Sequence changes in a nanobody designed against a YdhG-like domain-containing protein

The target is a YdhG-like domain-containing protein, or possibly one domain of it: MVQSRAANVDDFMQEVAPERRPALDRLRALCLERFGADSEVMAFGMPAYGDPKSPLVAFNSQKQHIAIYPGRAALDAFAERLAGVDRGGGCVRWKKPDKIDFDLLADILDHVRDTGRGGC

The starting nanobody, numbered sequentially rather than by an antibody scheme, is: EVQLVESGGGLVQPGGSLTLSCAASGFTVSNYLMAWYRQAPGKKRELVAGIFRKGKKVYMDSVKGRFTISRDNAKNSVYLQMNSLRAEDTAVYYCAALSLSSSLEGGYWGQGTLVTVSS

Computed backbone of the complex, before any changes:
């Protein structure tokens, strides 16, 4: 996994492969809507949101996947809707940008915002 | 056919003001995050401002307090009011529409309008 050295999220977006960039722009928009521009930072080489010292959510473009990290508690709360989705203990992954379920992600991000309990 | 047409760019002196317009056709602006991006020569594209479906606005730190995004649903248009312009605001400005839903097309981009801030 390649960790970005970008100083801000705009610079990170320019490092993203062109075919994935539209999907990551949409992920960023979902995060900005819920957490605000004031919370947007680069943390551990990823765009991160919620709290600069302890972000609640992050996302990344990895070699084989787009990944989002809302944390185990949020993913457990959505376990039935996540059936069949490639997930780890605190993340969900998609190989193909056009398979990303943005409606599900929006609901997960609302949950993280409303509970204040994320994975970072 | 989907179109985003930017207008209002031009040459302006430092401290001046300019209003950019983005007229949309082929889709409804209120269904998308409408956003302005800019790209200066030799630099990376950056998000400037956005207006969400319910009217919430976001601004990047570099333009807070100087730029105002707005939307007119009746005219299916989005605007960027740029005040207290500085040389570093010189860039091509792009209007963009980003879907936040799996049920809509992912996004659309305009061709851009050039803003030059120079003495």
């Amino acid at each position: 996994m390649v960790q970005s050295r970008a100083a801000n999220v705009d610079d990170f977006m320019q490092e993203v492969a062109p075919e994935r960039r539209p999907a990551l722009d949409r992920l960023r928009a979902l995060c900005l809507e819920r957490f605000g521009a004031d919370s947007e930072v680069m943390a551990f080489g990823m765009p991160a949101y919620g709290d600069p010292k302890s972000p609640l959510v992050a996302f990344n473009s990895q070699k084989q996947h787009i990944a989002i990290y809302p944390g185990r508690a949020a993913l457990d709360a959505f376990a039935e809707r996540l059936a069949g989705v490639d997930r780890g203990g605190g993340c969900v992954r998609w190989k193909k940008p056009d398979k990303i379920d943005f409606d599900l992600l929006a609901d997960i991000l609302d949950h993280v915002r409303d509970t204040g309990r994320g994975g970072c | 056919e989907v179109q985003l047409v930017e207008s209002g760019g031009g040459l302006v002196q430092p401290g001046g003001s300019l209003t950019l317009s983005c007229a949309a056709s082929g889709f409804t602006v209120s269904n998308y995050l409408m956003a302005w991006y800019r790209q200066a020569p030799g630099k990376k594209r950056e998000l400037v401002a956005g207006i969400f479906r319910k009217g919430k606005k976001v601004y990047m730190d570099s333009v807070k307090g100087r730029f105002t995004i707005s939307r007119d649903n009746a005219k299916n248009s989005v605007y960027l009011q740029m005040n207290s312009l500085r040389a570093e605001d010189t860039a091509v400005y792009y209007c963009a529409a980003l879907s936040l839903s799996s049920s809509l097309e992912g996004g659309y981009w305009g061709q851009g309008t050039l803003v030059t801030v120079s003495s």

All structures and outcomes here come from computational prediction, and none is measured in a laboratory.

Round 1. The change p.Leu33Phe, in the binder's CDR1 loop, greatly reduces predicted binding relative to the starting design. Leu33 rests against target Ala29, and phenylalanine keeps the position hydrophobic while adding a larger, flat ring. The variant cannot be placed reliably on the target, so there are no new contacts to explain the loss. The starting design remains the parent, meaning the best design so far, on which the next round is built.

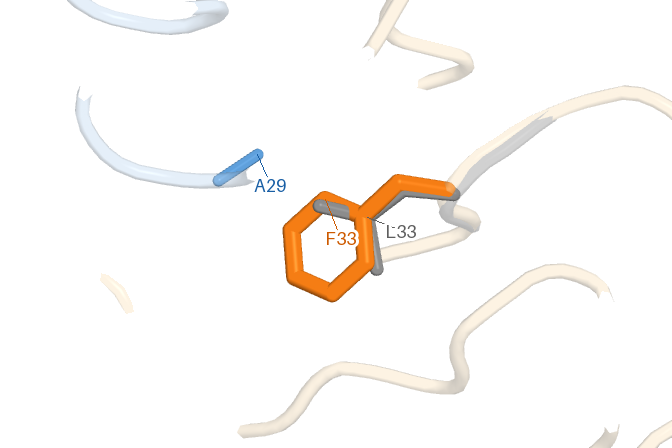
Binder change p.Leu33Phe is overlaid on the parent's pose beside target Ala29, with the old side chain gray, the new one orange and the target blue. In every panel, a dashed line is a polar contact in that particular model; the discussion ignores those that don't recur across predictions.

Round 2. Together, p.Phe52Leu in CDR2 and p.Leu98Ile, p.Leu100Ile and p.Ser101Thr in CDR3 are computed to be strongly unfavorable. In the parent, Phe52 covers target Ala29, Leu32 and Glu33, Leu98 meets target Asp25, and Leu100 lies against target Ala29 and Leu30. Binder Ser101 hydrogen-bonds to target Arg26 and Asp103. The variant has no dependable bound structure. Although the changes look conservative, they remove a ring and add branching next to the backbone, which may spoil the fit against this helical surface.

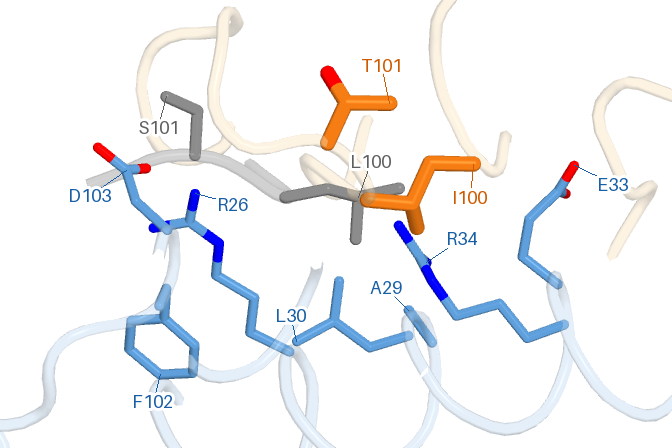
Binder changes p.Leu100Ile and p.Ser101Thr are shown with target Arg26, Ala29, Leu30, Phe102 and Asp103.

Round 3. With p.Lys54Arg in CDR2, predicted binding is sharply reduced. Binder Lys54 has no stable contact with the target, and arginine preserves its positive charge, yet the prediction no longer settles on a complex. The contacts do not explain this result, and the parent is kept.

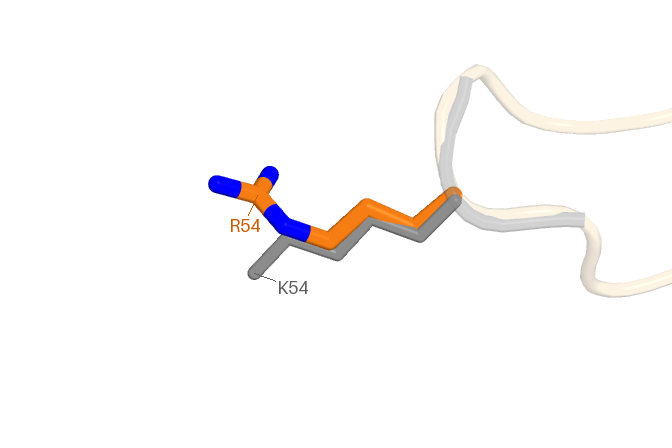
Binder change p.Lys54Arg is overlaid on the parent's pose, with no target residue near enough to draw.

Round 4. The CDR3 change p.Ser102Asn is computed to be highly unfavorable. Binder Ser102 forms a hydrogen bond to the backbone of target Phe102. Asparagine can also form hydrogen bonds, through a longer side chain ending in an amide, but the variant's placement is too uncertain to show what it does here. The starting design is still the parent.

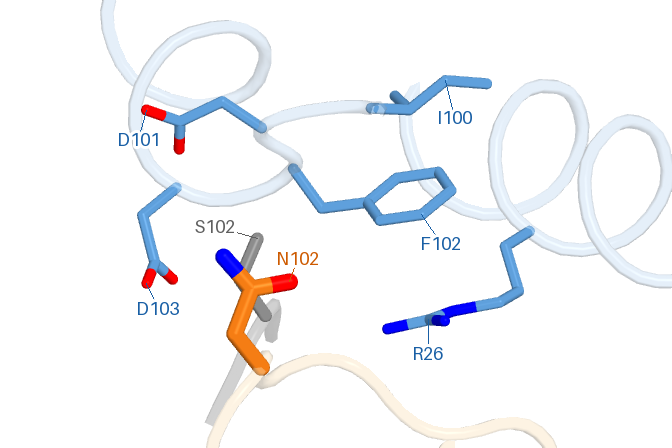
Binder change p.Ser102Asn is overlaid on the parent's pose near target Arg26, Ile100, Asp101, Phe102 and Asp103.

Round 5. With p.Gly107Val in CDR3, predicted binding is greatly improved. Glycine has no side chain and makes no lasting contact here, whereas valine nestles against target Pro22 and Arg26. Elsewhere, binder Val58 gains a contact with target Ala37. The proline ring and the carbon stem of arginine both offer nonpolar surface, so the gain plausibly comes from covering a patch that glycine leaves open. Valine may also make the loop less flexible. This variant becomes the parent.

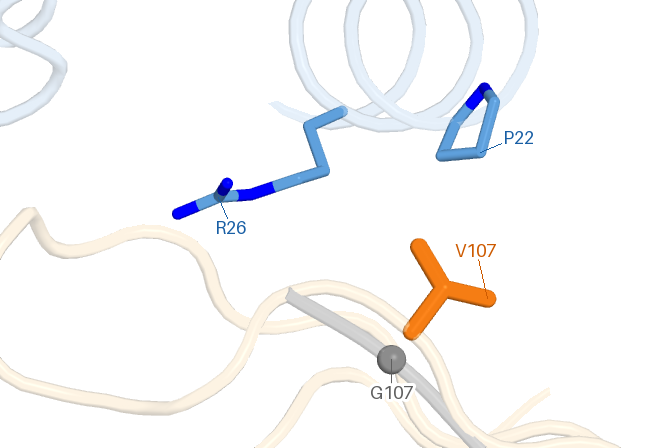
Binder change p.Gly107Val is shown with target Pro22 and Arg26.

Round 6. Combining p.Leu33Phe in CDR1, p.Arg53Lys and p.Lys54Arg in CDR2, and p.Ser102Asn in CDR3 improves predicted binding. Binder Phe33 touches target Ala29 as leucine does, and binder positions 53 and 54 have no steady partner before or after. In the parent, Ser102 hydrogen-bonds along target Asp101, Phe102 and Asp103, largely through backbone atoms. Asn102 hydrogen-bonds to the same residues and also lies closely against both aspartates, while binder Leu98 and Leu100 gain contact with target Arg26. This closer CDR3 fit may explain the gain, though no single change can be credited. Three of these changes are unfavorable alone in the starting design, so their effects appear to depend on the surrounding sequence. All four are carried forward with Val107 in the new parent.

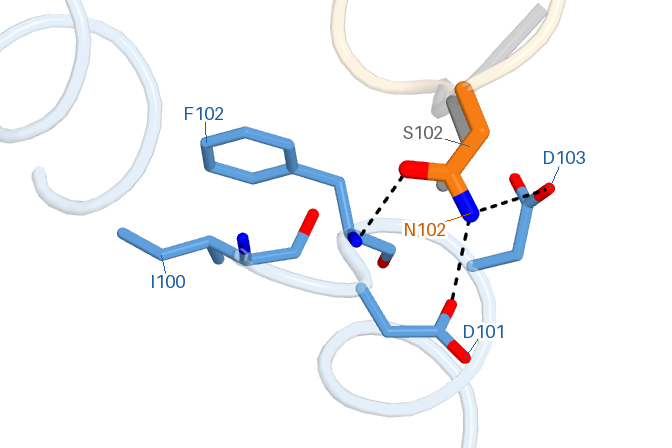
Binder change p.Ser102Asn is shown with target Ile100, Asp101, Phe102 and Asp103.

Round 7. The set of p.Phe52Pro in CDR2 with p.Leu100Gly, p.Ser101Gly and p.Val107Glu in CDR3 is computed to be strongly unfavorable. Pro52 keeps only the contact with target Glu33, and Gly100 trades leucine's packing for a backbone hydrogen bond to target Arg34. Gly101 loses the backbone bond to target Arg26, and Glu107 merely grazes target Pro22. The binder shifts, gaining contacts with target Gln14, Asp25 and Leu32 while its framework residues Glu46 and Leu47 let go of target Asp10. The new contacts probably cannot make up for so much lost nonpolar surface, and the parent stays.

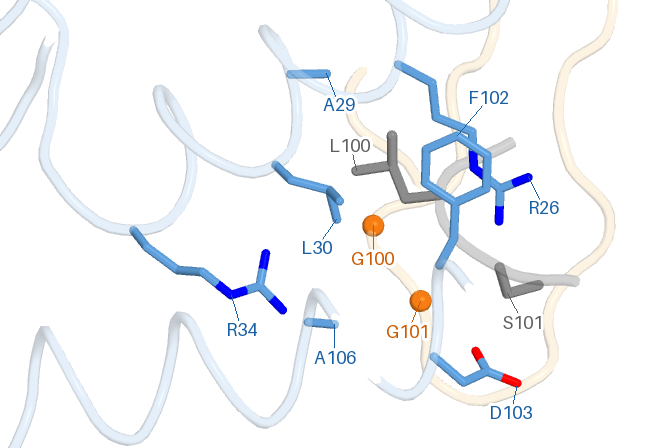
Binder changes p.Leu100Gly and p.Ser101Gly are shown with target Arg26, Ala29, Leu30, Arg34, Phe102 and Asp103.

Round 8. When p.Phe52Tyr in CDR2 joins p.Ser99Asp, p.Ser101Ile and p.Asn102Lys in CDR3, predicted binding is greatly reduced. Both parent serines use their backbones to hydrogen-bond to target Arg26, and binder Asn102 engages target Asp101 and Asp103. Placing an aspartate near the arginine and a lysine near the aspartates looks complementary, but no trustworthy complex emerges. Local geometry may matter more than charge matching here, although the new tyrosine or isoleucine could equally be responsible.

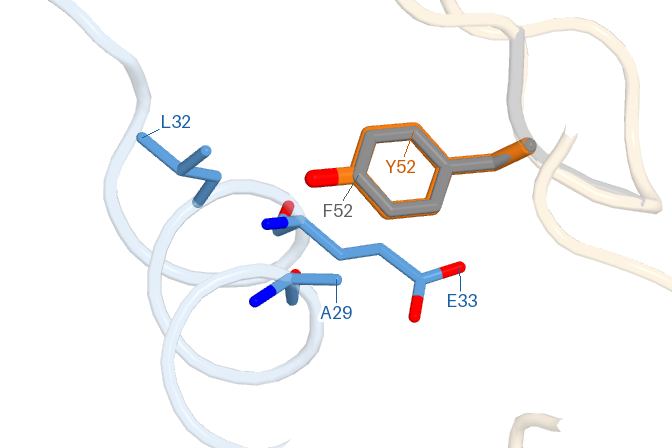
Binder change p.Phe52Tyr is overlaid on the parent's pose beside target Ala29, Leu32 and Glu33.

Round 9. The changes p.Lys57Thr in CDR2 and p.Asn102Pro, p.Leu104Gly and p.Val107Asp in CDR3 reduce predicted binding by a wide margin. Binder Lys57 has no regular target contact and Leu104 only brushes target Arg26, which points suspicion toward the other positions. Proline lacks the hydrogen-bond donors of binder Asn102, and aspartate puts a charge where valine covers target Pro22. Either could be costly, but the variant's position on the target is unresolved, and the changes are dropped.

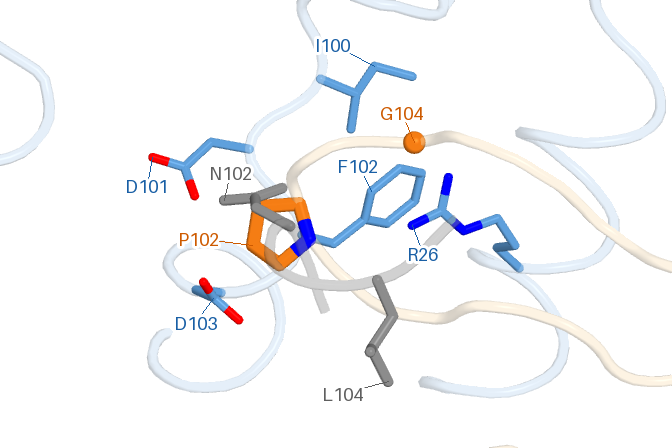
Binder changes p.Asn102Pro and p.Leu104Gly are overlaid on the parent's pose near target Arg26 and Ile100 through Asp103.

Round 10. With p.Val107Phe in CDR3, predicted binding is essentially unchanged. Valine contacts target Pro22 and Arg26, while phenylalanine keeps only the contact with Pro22. Aromatic rings often sit well against proline, which may offset the lost arginine contact. The position thus seems to accept hydrophobic side chains of different sizes, with no evident reward for extra bulk. The parent retains Val107.

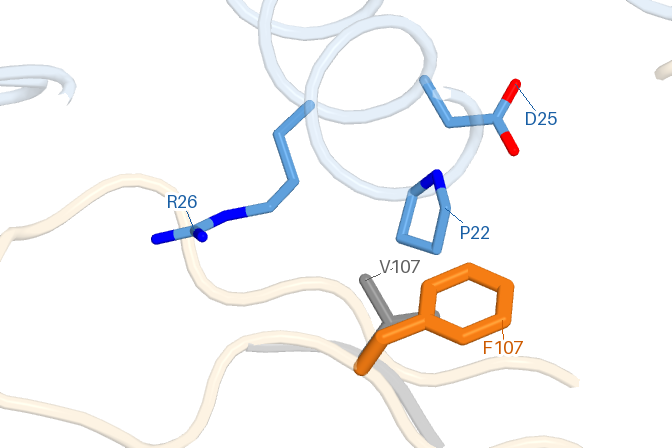
Binder change p.Val107Phe is shown with target Pro22, Asp25 and Arg26.

Round 11. The single CDR3 change p.Leu100Tyr is computed to be very unfavorable. Binder Leu100 fits against target Arg26, Ala29 and Leu30, on neighboring turns of a helix, and with tyrosine no convincing binding arrangement is found. A longer, rigid side chain with a polar tip may be a poor match for this largely nonpolar spot. Because the change is made alone, the loss can be assigned to this position, and leucine stays.

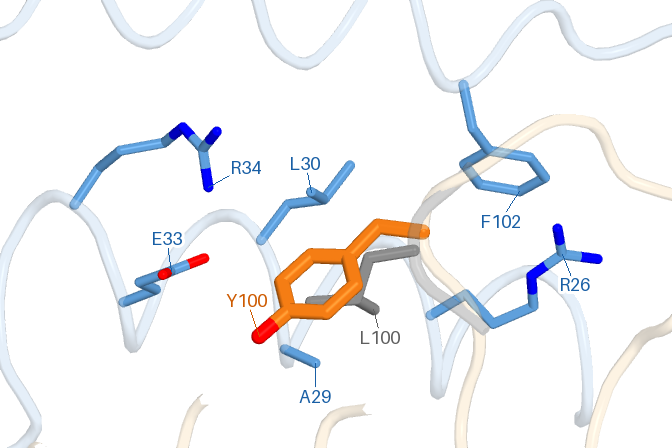
Binder change p.Leu100Tyr is shown with target Arg26, Ala29, Leu30, Glu33, Arg34 and Phe102.

Round 12. Introducing p.Phe33Asp in CDR1 along with p.Ser101Phe, p.Asn102Arg and p.Gly106Trp in CDR3 severely reduces predicted binding. Aspartate brings a charge to where binder Phe33 meets the methyl group of target Ala29. The other changes put large side chains where the parent has compact ones, with Ser101 and Gly106 near target Arg26 and Asn102 beside target Asp101 and Asp103. An unpaired charge and a crowded loop are both plausible causes, but there is no reliable structure to distinguish them.

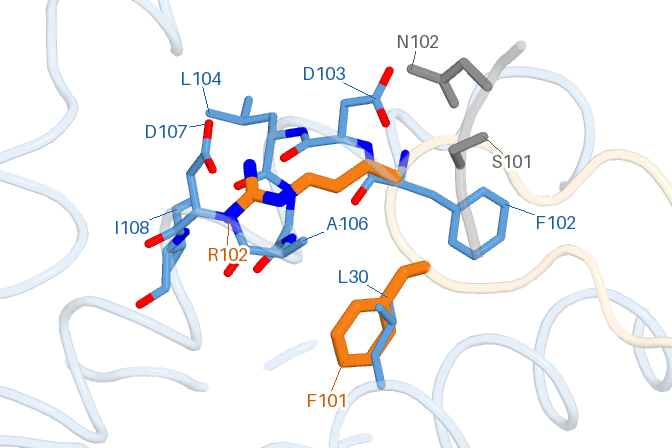
Binder changes p.Ser101Phe and p.Asn102Arg are overlaid on the parent's pose near target Leu30 and Phe102 through Ile108.

Round 13. As a group, p.Lys56His in CDR2 and p.Leu98Lys, p.Asn102Ile and p.Val107Leu in CDR3 are computed to be highly unfavorable. In the parent, Lys56 hydrogen-bonds to the backbone of target Glu33, and Leu98 lies across target Asp25 and Arg26. Histidine has less reach than lysine, Lys98 would bring positive charge near the target arginine, and isoleucine cannot make the side-chain hydrogen bonds of binder Asn102. Leu107 seems the mildest change, given that phenylalanine is tolerated there. These remain inferences, since the variant's contacts cannot be determined.

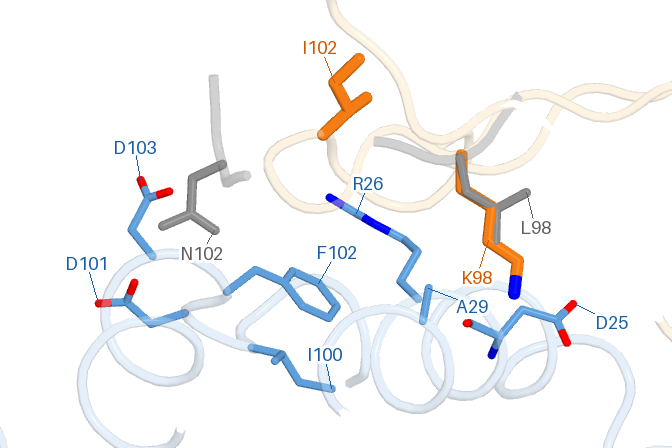
Binder changes p.Asn102Ile and p.Leu98Lys are overlaid on the parent's pose near target Asp25, Arg26, Asp101 and Asp103.

Round 14. After p.Phe33Gln in CDR1, predicted binding is greatly reduced. The parent's ring sits against target Ala29, whereas the glutamine variant finds no well-defined place on the target. An alanine side chain offers an amide nothing to hydrogen-bond with. Since leucine and phenylalanine each support a modelled complex in some setting, binder position 33 probably needs nonpolar character. Phe33 is retained.

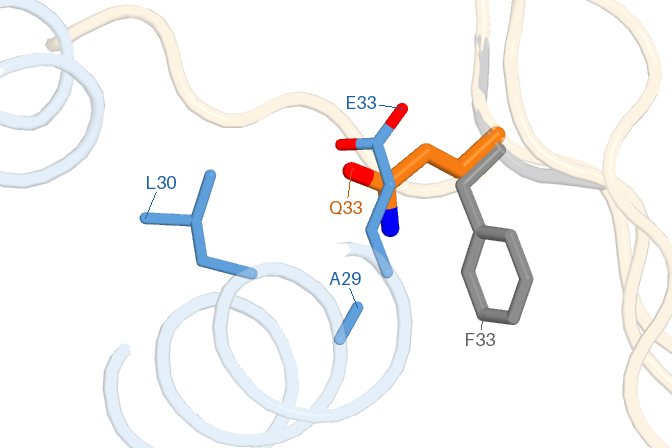
Binder change p.Phe33Gln is overlaid on the parent's pose beside target Ala29, Leu30 and Glu33.

Round 15. The combination of p.Phe52Tyr and p.Tyr59Phe in CDR2 with p.Leu98Asp and p.Gly106Pro in CDR3 is computed to be strongly unfavorable. Binder Tyr59 and Gly106 only skim target Ala37 and Arg26, respectively, while Phe52 and Leu98 sit firmly on the target helix. Asp98 could be repelled by target Asp25, Tyr52 adds a hydroxyl at a partly nonpolar patch, and proline may bend CDR3 differently. The predicted complex is too uncertain to separate these possibilities, and the parent stands.

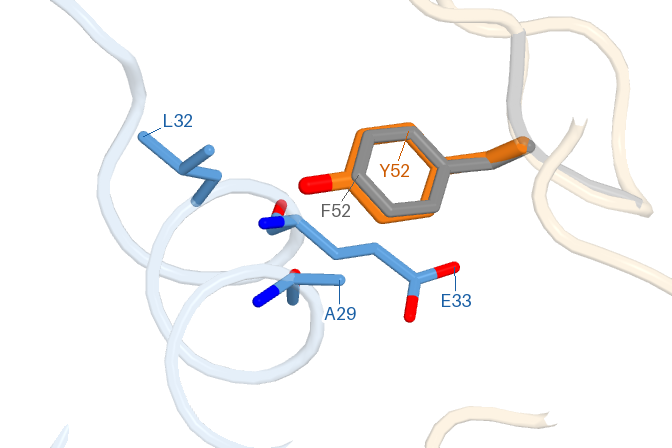
Binder change p.Phe52Tyr is superimposed on the parent's pose with target Ala29, Leu32 and Glu33.

Round 16. With p.Phe33Trp in CDR1, p.Phe52His in CDR2, and p.Asn102Ile and p.Gly106Gln in CDR3, predicted binding is sharply reduced. The parent's Phe33 and Phe52 both meet target Ala29, and this round makes one ring larger and the other smaller and more polar. It also removes the binder amide that bonds to target Asp101 and Asp103. No credible pose results, suggesting that simply keeping rings at binder positions 33 and 52 is not enough to hold the interface through these changes.

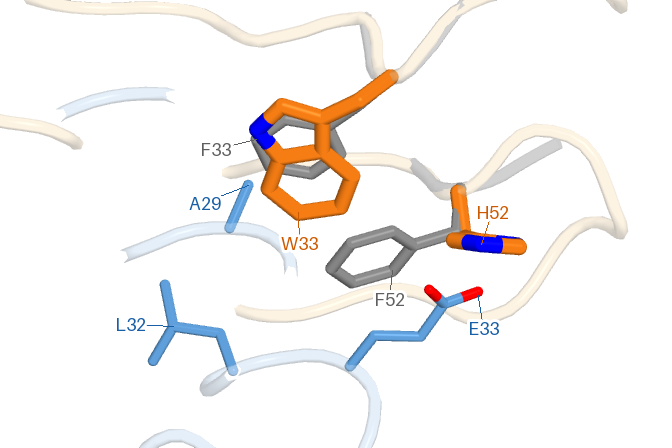
Binder changes p.Phe52His and p.Phe33Trp are overlaid on the parent's pose beside target Ala29, Leu32 and Glu33.

Round 17. On its own, p.Ser99Gln in CDR3 is computed to be very unfavorable. The local contact survives, since Gln99 makes the same backbone hydrogen bond to target Arg26 as serine. The differences appear in the binder's framework, where Glu46 stops packing against target Asp10, and Leu47 loses both its backbone bond to that aspartate and its contact with target Arg28. Binder Lys44 gains hydrogen bonds to target Gln14. The longer side chain may alter how the nanobody is seated, so a change is best read across the whole interface. Ser99 stays.

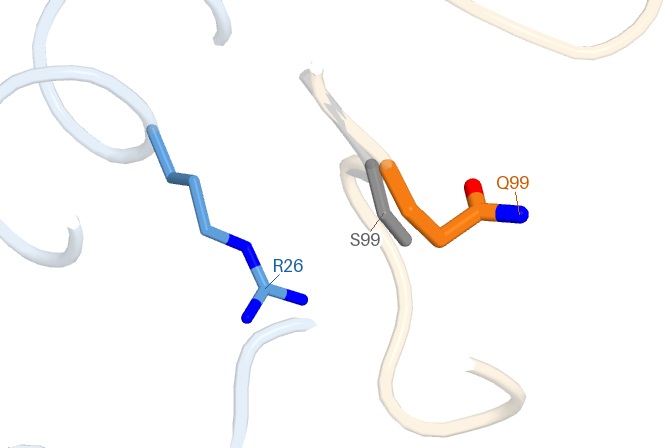
Binder change p.Ser99Gln is shown with target Arg26.

Round 18. Making p.Tyr59Phe in CDR2 together with p.Ser101Val, p.Asn102Asp and p.Leu104Thr in CDR3 greatly reduces predicted binding. Val101 lacks serine's backbone bond to target Arg26. Binder Asp102 loses the bonds to target Asp101, Phe102 and Asp103, plausibly because its negative charge is repelled by that acidic stretch. Binder positions 59 and 104 remain peripheral. Binder Ser103 now meets target Phe102, and the backbone of binder Glu105 bonds to target Arg26, but the same framework contacts disappear as in round 17. None of the changes is kept.

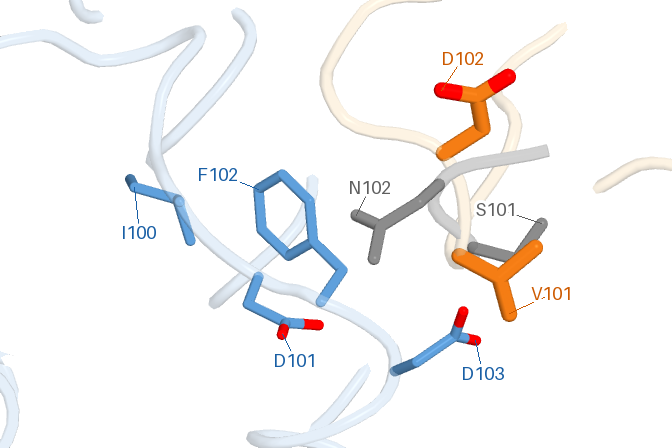
Binder changes p.Asn102Asp and p.Ser101Val are shown with target Ile100, Asp101, Phe102 and Asp103.

Round 19. The changes p.Lys56Asn in CDR2 and p.Ser99Glu, p.Leu100His and p.Ser101Gln in CDR3 are computed to be strongly unfavorable. They shorten the side chain that reaches the backbone of target Glu33 and replace a run of binder residues that all engage target Arg26. The variant cannot be positioned with confidence. Its loss is consistent with rounds 11 and 17, where a polar ring at binder position 100 or a longer side chain at 99 is damaging alone.

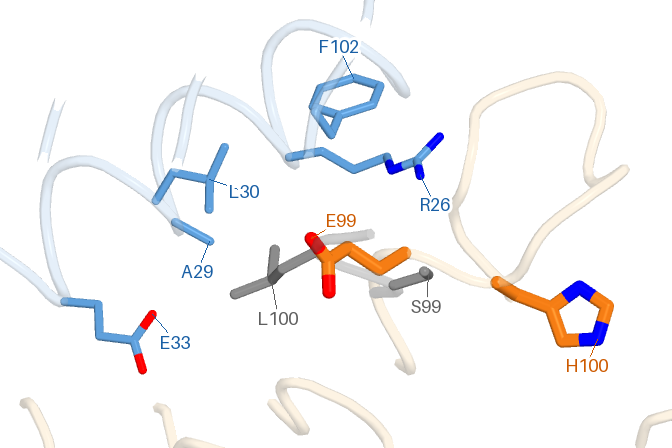
Binder changes p.Leu100His and p.Ser99Glu are overlaid on the parent's pose near target Arg26, Ala29, Leu30, Glu33 and Phe102.

The best design overall is the parent from round 6, carrying p.Leu33Phe, p.Arg53Lys, p.Lys54Arg, p.Ser102Asn and p.Gly107Val. Its predicted binding is greatly improved over the start, and its interface is modelled with confidence.

Its sequence is: EVQLVESGGGLVQPGGSLTLSCAASGFTVSNYFMAWYRQAPGKKRELVAGIFKRGKKVYMDSVKGRFTISRDNAKNSVYLQMNSLRAEDTAVYYCAALSLSNSLEGVYWGQGTLVTVSS

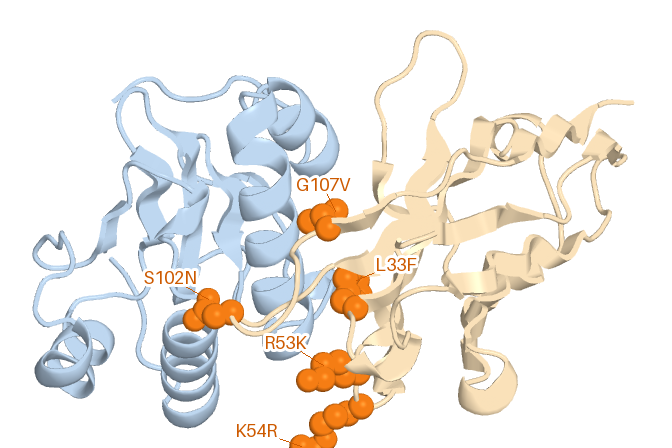
The final complex is shown with the target pale blue, the binder pale orange and the side chains that differ from the start as orange spheres.

Against this target, the predictions favor a binder that lays hydrophobic side chains along the helical surface from target Pro22 to Glu33. The clearest evidence is at binder position 107, where valine covers target Pro22 and Arg26 and does far better than glycine, with phenylalanine about equal to valine. Binder Leu98, Leu100, Phe33 and Phe52 extend this coverage across target Asp25, Ala29, Leu30 and Leu32. Single changes argue against tyrosine at binder position 100 and glutamine at 33, while the case for Phe52 and Leu98 rests on their contacts and on combined changes.

Around that core, the predictions favor small, neutral, polar residues in CDR3. Binder Ser99 and Ser101 present their backbones to target Arg26, and binder Asn102 bonds to target Asp101, Phe102 and Asp103. The favored design also keeps binder Lys56 on the backbone of target Glu33, framework Leu47 against target Asp10 and Arg28, and salt bridges from binder Lys44, Arg45 and Lys64 to target Asp11, Asp25 and Asp38, respectively.

The predictions disfavor variants that enlarge the binder's Ser99 or Ser101, put charge into its hydrophobic positions, or make its position 102 charged or nonpolar, though most of that evidence comes from grouped changes. These preferences also depend on context. Binder Phe33, Arg54 and Asn102 are each computed to be unfavorable alone in the starting design, yet they belong to a favorable combination, with Lys53, once Val107 is present.